Recognition of tail protein X by an antibody Fv

The target was tail protein X from Anaerotignum, possibly a single domain of it. The site lay mainly on its strands, with neighboring loop and helix residues at the edges. All structures and binding outcomes described here were computational predictions, not measurements.

Target sequence: MKVEILGYEDYITAEGDTFDILAFKYYTNEKLSSYIIQANLDYVDTLIFEQGISLSIPILNMTEVPESLPPWRKGETS

Starting Fv: VH: QVQLVQSGAEVKKPGASVKVSCKASGYDFNRLFIHWVRQAPGQGLEWIGKINGYNGETHFNQKFEDRATLTVDRSTSTVYMELSSLRSEDTAVYYCAKSSRTGFDYWGQGTTVTVSS VL: DIQMTQSPSSLSASVGDRVTITCRTSGNIGRALAWYQQKPGKAPKLLIYNANSLADAVPSRFSGSGSGTDYTLTISSLQPEDFATYYCQHKGRNSATFGGGTKVEIK

Here is the predicted structure of the unmutated complex.
């Protein structure tokens, strides 16, 4: 899977937010939390956010790696 | 129905300061960033800075960093932009705007600031 | 520090024409680009965000394309209400930069 950063949106944390919760909220995948962490390195050590913290949330484009079904799948009709 | 309503026109002399208000409604102000953008007559748009509506944290365009101040009053859901040491080239319409995604989806009506001697 | 160069600075067109406006950036902005329409005396109106996503209530004749450093706003069939100035804009983490604008005038 190829991940591309399209931009950033402004976010103000709610009490109890974590990078994992936010990655699930924005990407439906908590394993992508590293993209949010890398955009907000001042908070890399924050386990649980208080309300009111400014974060930059990367807008991600997630695409399949280019090509190509295995040869045995190339004839798929649907 | 997000609305941003700005204060009225201002006329100032060079060297003075101006303070423009932007009152937000129709959105949770505690979750809101407000950006400020200006437009000189016949010119394009220029970003001034932004403020976190909850805690008042700010970021500025470097050009304005030493002259611009943004503040917030959560009790009235109002953001203020103050520009000091005014010059004739600060004559412009000043807009507040709400960020969304990679752009600004709601804008105030604009506040004309005229700086003349 | 991203610079935005729009072209053309102005153009004349007739109703029904296809109009293309370009925005070139000084560095790769990964599609973090928005387009605005502005009529005299009015605030800008968001048309396009994320380079190619149509904002709410914007007619489908508007479309955006591009990535990296080269971006295009297209109006497929110009309408009388589309005579305006158009701006591109990049919003970074703690910054925003606008292009110089493109004025679309009646021919």
């Amino acid at each position: 899977m190829k991940v591309e950063i399209l931009g950033y949106e402004d976010y103000i944390t709610a009490e109890g937010d974590t990078f994992d919760i936010l990655a699930f909220k924005y990407y439906t995948n908590e394993k992508l939390s590293s993209y949010i962490i890398q955009a907000n390195l001042d908070y890399v050590d924050t386990l649980i956010f208080e309300q009111g913290i400014s974060l930059s949330i990367p807008i991600l484009n997630m695409t399949e790696v280019p090509e190509s079904l295995p040869p045995w799948r190339k004839g798929e009709t649907s | 129905q997000v609305q941003l309503v700005q204060s009225g026109a201002e006329v100032k002399k060079p060297g003075a300061s101006v303070k423009v208000s932007c009152k937000a409604s129709g959105y949770d102000f505690n979750r809101l960033f407000i950006h400020w953008v200006r437009q000189a007559p016949g010119q394009g748009l220029e970003w001034i800075g932004k403020i976190n509506g909850y805690n008042g944290e700010t970021h500025f365009n470097q050009k304005f960093e030493d002259r611009a101040t943004l503040t917030v009053d959560r009790s009235t859901s109002t953001v203020y932009m103050e520009l000091s040491s005014l010059r004739s080239e600060d004559t412009a319409v000043y807009y507040c705007a709400k960020s969304s995604r990679t752009g600004f989806d709601y804008w105030g009506q604009g506040t004309t600031v005229t700086v003349s001697s | 520090d991203i610079q935005m160069t729009q072209s053309p600075s102005s153009l004349s067109a007739s109703v029904g024409d296809r109009v293309t406006i370009t925005c070139r950036t000084s560095g790769n902005i990964g599609r973090a680009l928005a387009w605005y329409q502005q009529k005299p005396g009015k605030a800008p109106k968001l048309l396009i965000y994320n380079a190619n996503s149509l904002a709410d209530a914007v007619p489908s004749r508007f479309s955006g394309s591009g990535s990296g450093t080269d971006y295009t706003l297209t109006i497929s069939s110009l309408q009388p209400e589309d005579f305006a100035t158009y701006y591109c804009q990049h919003k970074g983490r703690n910054s925003a930069t606008f292009g110089g604008g493109t004025k679309v005038e009646i021919k």

Residues are numbered sequentially along each chain, without an antibody numbering scheme. Each design was compared with its parent, the best design up to that point.

The first design combined heavy-chain Tyr54Leu + light-chain Gly30Ala. The tyrosine had rested against target Gln51 and Gly52, and the glycine had grazed target Leu6. Predicted binding was far weaker. No reliable complex emerged, though loss of the flat aromatic ring was a plausible cause.

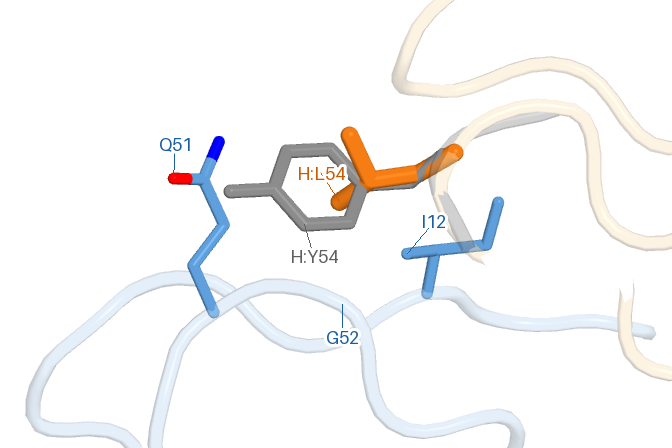
Heavy-chain Tyr54Leu near target Gln51 and Gly52, with the old side chain gray, the new one orange and target residues blue. Only one of the repeated predictions is pictured each time, with dashes for its possible hydrogen bonds; the text follows the consensus of the predictions, so the two can differ.

Next came heavy-chain Arg31Trp + Ser99Asp with light-chain Arg93Phe. Arg31 had hydrogen-bonded to target Tyr11 and Ile12, Ser99 to target Asp10, and Arg93 to the backbone of target Ala39. By the model, this design was less likely to bind. Its placement was uncertain, but an aspartate beside target Asp10 could have been repelled.

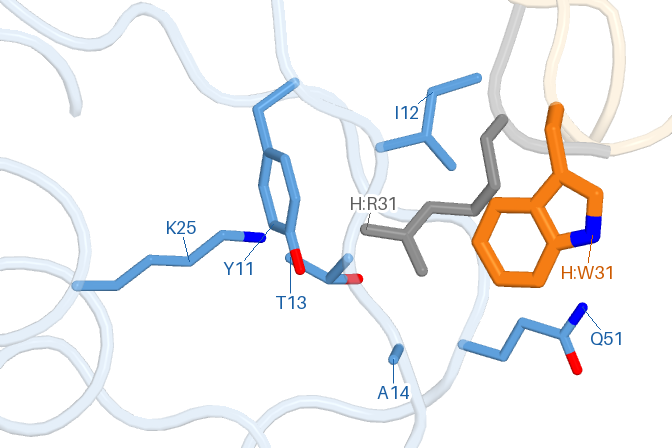
Heavy-chain Arg31Trp near target Tyr11, Ile12 and Lys25.

Heavy-chain Gly53Tyr + Tyr54Ser altered adjacent CDR-H2 residues, the glycine skimming target Ile12 and the tyrosine covering target Gln51 and Gly52. Predicted binding weakened sharply. With no dependable structure, crowding at 53 could not be separated from lost packing at 54.

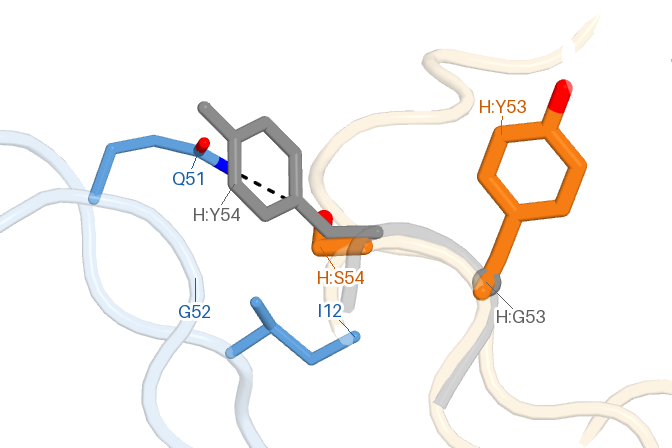
Heavy-chain Gly53Tyr + Tyr54Ser near target Ile12, Gln51 and Gly52.

In heavy-chain Asn55Asp + Glu57Asp + Arg101Ala, the original residues had respectively hydrogen-bonded to the target's Gly52 backbone, hydrogen-bonded to its Ser54, and brushed its Glu9 and Ile59. The model found binding much less likely and could not place the Fv convincingly. Aspartate lacks asparagine's side-chain hydrogen-bond donor, which may have mattered.

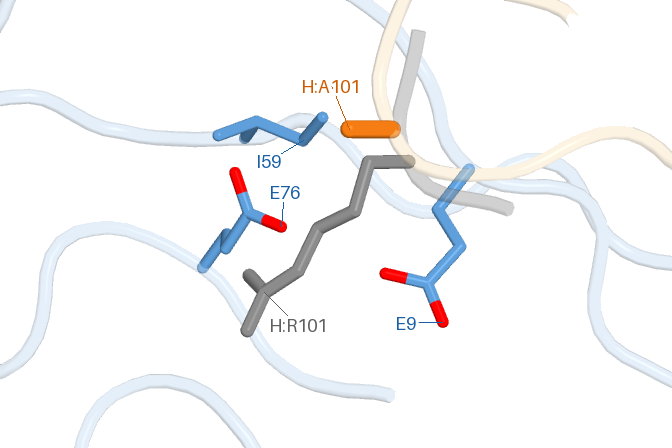
Heavy-chain Arg101Ala near target Glu9 and Ile59.

Heavy-chain His35Arg + Gly53Tyr + Arg101Phe was joined by light-chain Lys91Asp. His35 had hydrogen-bonded to target Asp10, and Lys91 had formed a salt bridge with it; the other positions made only glancing contacts. The result was far weaker predicted binding. No trustworthy arrangement was found, but reversing the charge facing Asp10 was a likely contributor.

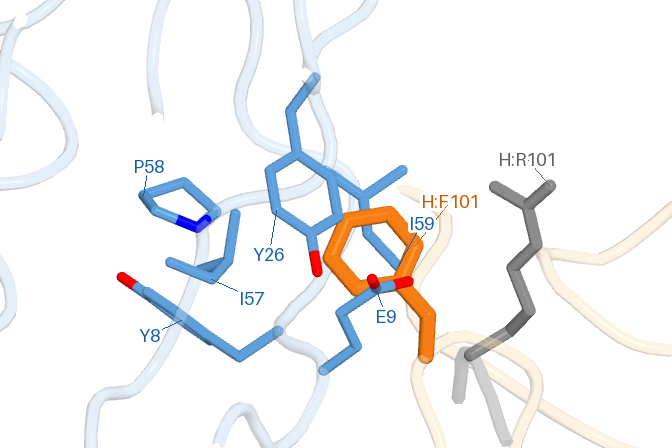
Heavy-chain Arg101Phe, laid onto the parent's pose, near target Glu9 and Ile59.

Another design carried heavy-chain Leu32Tyr + Tyr54Phe + Glu57Lys and light-chain Gly30Pro. The old residues had met the target at Ile12, at Gln51 and Gly52, at Ser54, and at Leu6, respectively. Predicted binding was weaker. Phe54 preserved the ring's packing and Pro30 lay against target Ile5 and Leu6, while Lys57 lost the Ser54 hydrogen bond. These contacts singled out no cause.

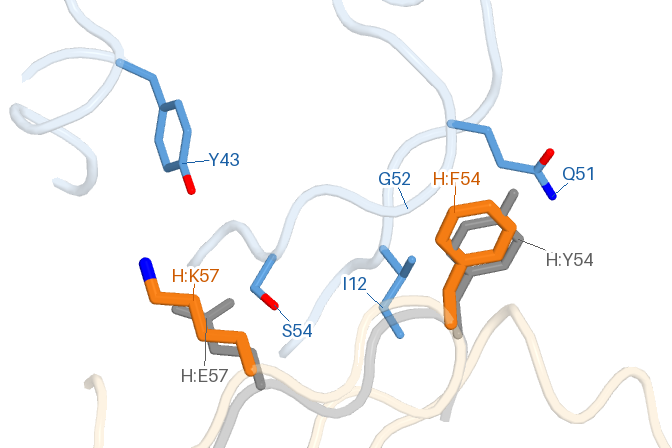
Heavy-chain Tyr54Phe + Glu57Lys near target Tyr43, Gln51, Gly52 and Ser54.

Heavy-chain Glu57Asp + light-chain Gly30Ser changed the hydrogen-bond partner of target Ser54 and the glycine beside target Leu6. Predicted binding was stronger, and this design became the parent. Asp57 now only brushed Ser54, and Ser30 lightly touched target Glu4, Ile5 and Leu6, leaving the gain largely unexplained. Glu57Asp alone probably had not caused the earlier setback that included it.

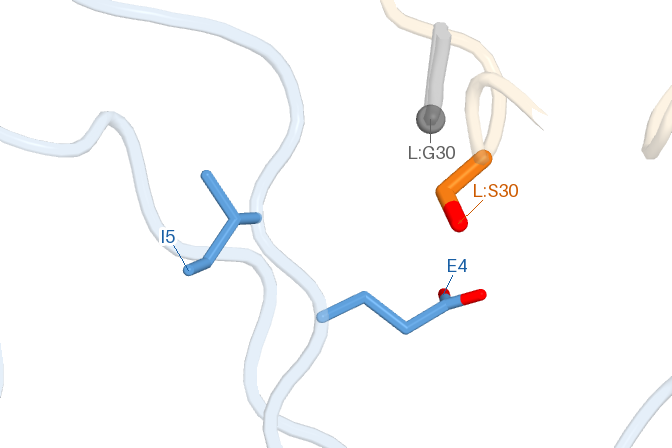
Light-chain Gly30Ser near target Glu4 and Ile5.

Heavy-chain Arg31Ile + Phe33Leu + Asn55Thr was then combined with light-chain Arg31Thr. In that order, the old residues had hydrogen-bonded along target Tyr11 to Thr13, packed across target Asp10 to Ile12 and Ser54, bonded to the target's Gly52 backbone, and paired with target Glu4. Binding became far less likely in the model. The Fv shifted, those polar links disappeared, and Leu33 packed only against Asp10. The smaller side chains apparently could not span the strands.

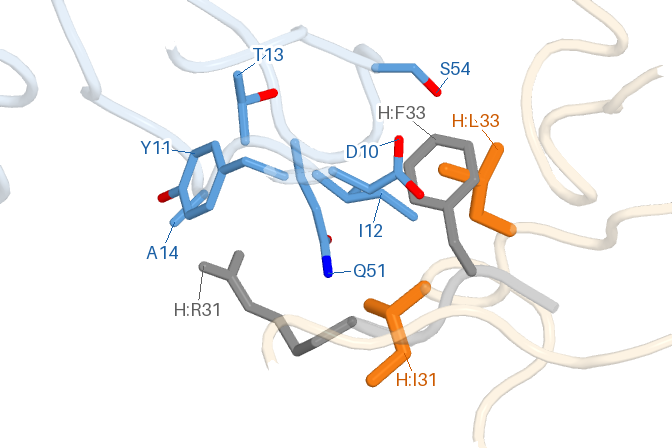
Heavy-chain Arg31Ile + Phe33Leu near target Asp10, Tyr11, Ile12 and Ser54.

The following design was heavy-chain Gly53Pro + Ser100Tyr with light-chain Arg31Val. Gly53 and Ser100 had grazed target Ile12 and Glu9, while the arginine had packed on target Leu6 and formed a salt bridge with target Glu4. The model judged it more likely to bind, making it the new parent. Val31 lightly touched target Leu6 and Ile59, and Tyr100 made no lasting contact. Light-chain Asn28 now hydrogen-bonded to Glu4, and heavy-chain Asp57 to target Ser54. The salt bridge was evidently dispensable, and proline may have steadied CDR-H2.

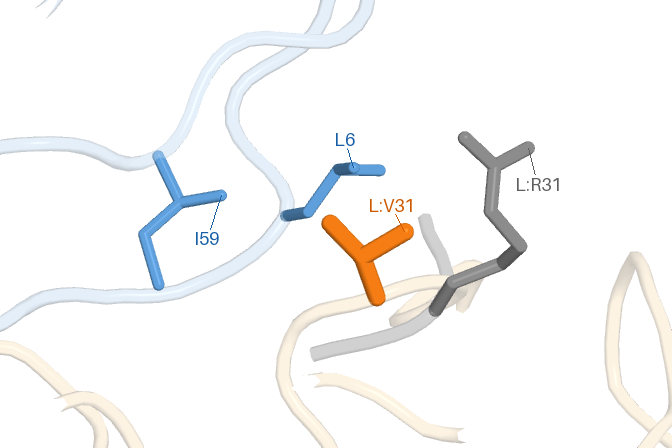
Light-chain Arg31Val near target Leu6 and Ile59, with the parent laid onto the new pose.

Heavy-chain Phe33Glu + Tyr54Ser replaced the rings lying on target Asp10, Ile12 and Ser54 and on target Gln51 and Gly52. Predicted binding fell steeply. The Fv moved, Glu33 packed only on Ser54, and neighboring hydrogen bonds to Asp10 and Ser54 were lost. Reduced packing and a negative charge near Asp10 probably both contributed.

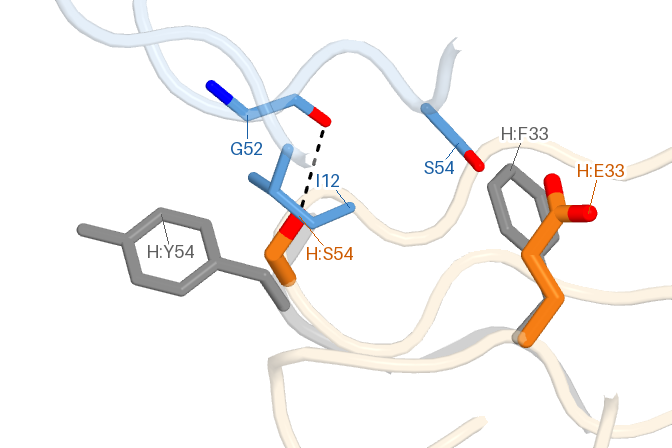
Heavy-chain Phe33Glu + Tyr54Ser near target Ile12, Gly52 and Ser54, with the parent laid onto the new pose.

Heavy-chain Pro53Ala + Arg101Ala was paired with light-chain Ser30Gly. In the parent, Pro53 had skimmed target Ile12, Arg101 had formed a salt bridge with target Glu9, and Ser30 had packed on target Leu6. This design was predicted to bind more weakly. All of these contacts faded or vanished, and the loops may have become more flexible.

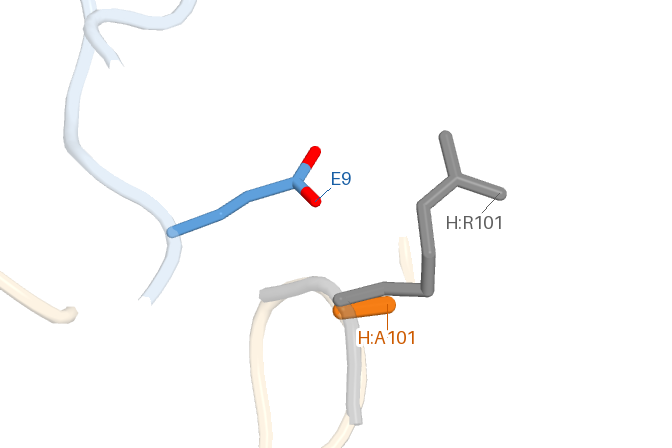
Heavy-chain Arg101Ala near target Glu9.

Heavy-chain Arg101Gly + Thr102Pro + Gly103Ser came with light-chain Asn94Phe. Arg101 had paired with target Glu9, Thr102 had grazed target Ile59, Gly103 had no persistent contact, and Asn94 had hydrogen-bonded to target Ser56. Predicted binding strengthened, and these mutations were carried forward. Pro102 packed on Glu9 and Ile59, while Phe94 only brushed Ser56. A better-fitting CDR-H3 may have outweighed the lost salt bridge, although no mutation was tested alone.

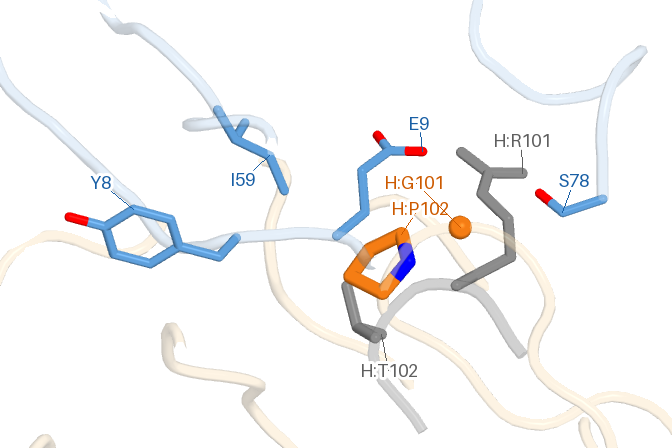
Heavy-chain Arg101Gly + Thr102Pro near target Tyr8, Glu9 and Ile59.

Heavy-chain Leu32Met + His35Asn changed a marginal contact with target Ile12 and a hydrogen bond to target Asp10. Predicted binding was essentially unchanged, and the parent was retained. Met32 remained peripheral and Asn35 made no stable contact, suggesting that Asp10's lysine partners were sufficient.

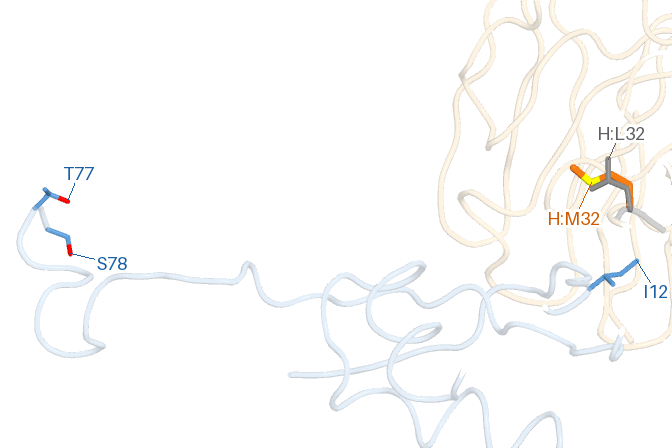
Heavy-chain Leu32Met near target Ile12.

In heavy-chain Leu32Tyr + Phe33Tyr + Lys50Arg + Tyr100Asn, Phe33 had covered target Asp10, Ile12 and Ser54, and Lys50 had packed and paired with Asp10; the others contributed little contact. The design was less likely to bind, by the model. Tyr33 added a hydrogen bond to the target's Leu55 backbone, and Arg50 kept the salt bridge while reaching target Ser56. However, heavy-chain Pro102 lost its packing on target Ile59, and light-chain Arg93 on Ser56. The added polar contacts may have come at the expense of fit.

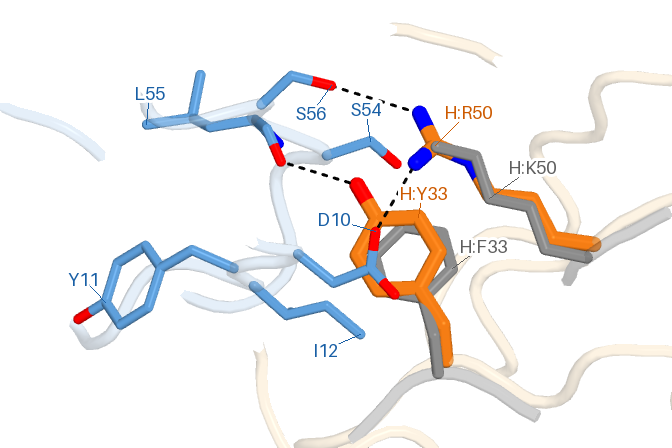
Heavy-chain Phe33Tyr + Lys50Arg near target Asp10, Ile12, Leu55 and Ser56.

Heavy-chain Pro53Ile + Pro102Arg replaced the proline beside target Ile12 and the one packed on target Glu9 and Ile59. Predicted binding was much weaker. Arg102 kept that packing and added a salt bridge with Glu9, but Ile53 made no lasting contact, and hydrogen bonds to target Thr13 and Ser54 disappeared. The prolines may have mattered chiefly for loop shape.

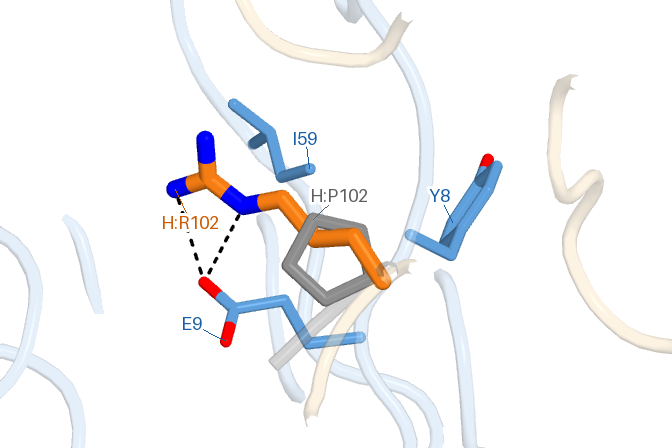
Heavy-chain Pro102Arg near target Tyr8, Glu9 and Ile59.

The best design overall carried heavy-chain Gly53Pro + Glu57Asp + Ser100Tyr + Arg101Gly + Thr102Pro + Gly103Ser and light-chain Gly30Ser + Arg31Val + Asn94Phe. Its interface was modelled with confidence, and its predicted binding was far stronger than the starting Fv's.

Final Fv: VH: QVQLVQSGAEVKKPGASVKVSCKASGYDFNRLFIHWVRQAPGQGLEWIGKINPYNGDTHFNQKFEDRATLTVDRSTSTVYMELSSLRSEDTAVYYCAKSYGPSFDYWGQGTTVTVSS VL: DIQMTQSPSSLSASVGDRVTITCRTSGNISVALAWYQQKPGKAPKLLIYNANSLADAVPSRFSGSGSGTDYTLTISSLQPEDFATYYCQHKGRFSATFGGGTKVEIK

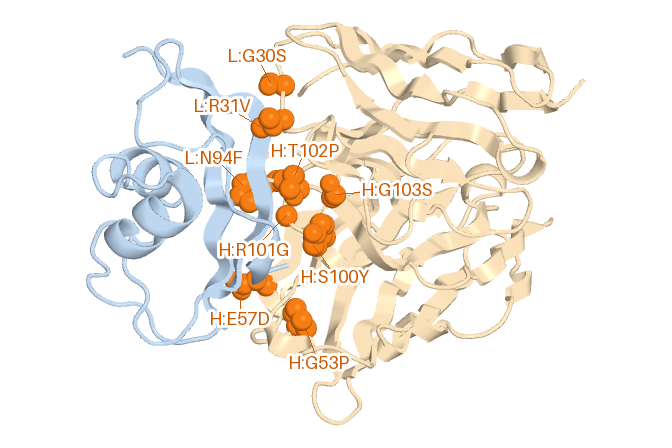
The final complex, with the target pale blue, the Fv pale orange and mutated side chains as orange spheres.

The predictions favored positive charge around target Asp10, supplied by heavy-chain Lys50 and light-chain Lys91, and aromatic rings at heavy-chain 33 and 54, covering target Ile12 and the Gln51–Gly52 turn. They retained hydrogen-bond donors for the target's backbone: heavy-chain Arg31 at Ile12 and Thr13, heavy-chain Asn52 and Asn55 at Gly52, and light-chain Arg93 at Ala39. The preferred design also had prolines at heavy-chain 53 and 102, aspartate at heavy-chain 57 facing target Ser54, and serine at light-chain 30 against target Leu6. Salt bridges to target Glu4 and Glu9 appeared optional. Because mutations came in groups, these preferences remain inferences, but the predictions argued against acidic residues near Asp10, loss of either aromatic ring, and bulky side chains at heavy-chain 53.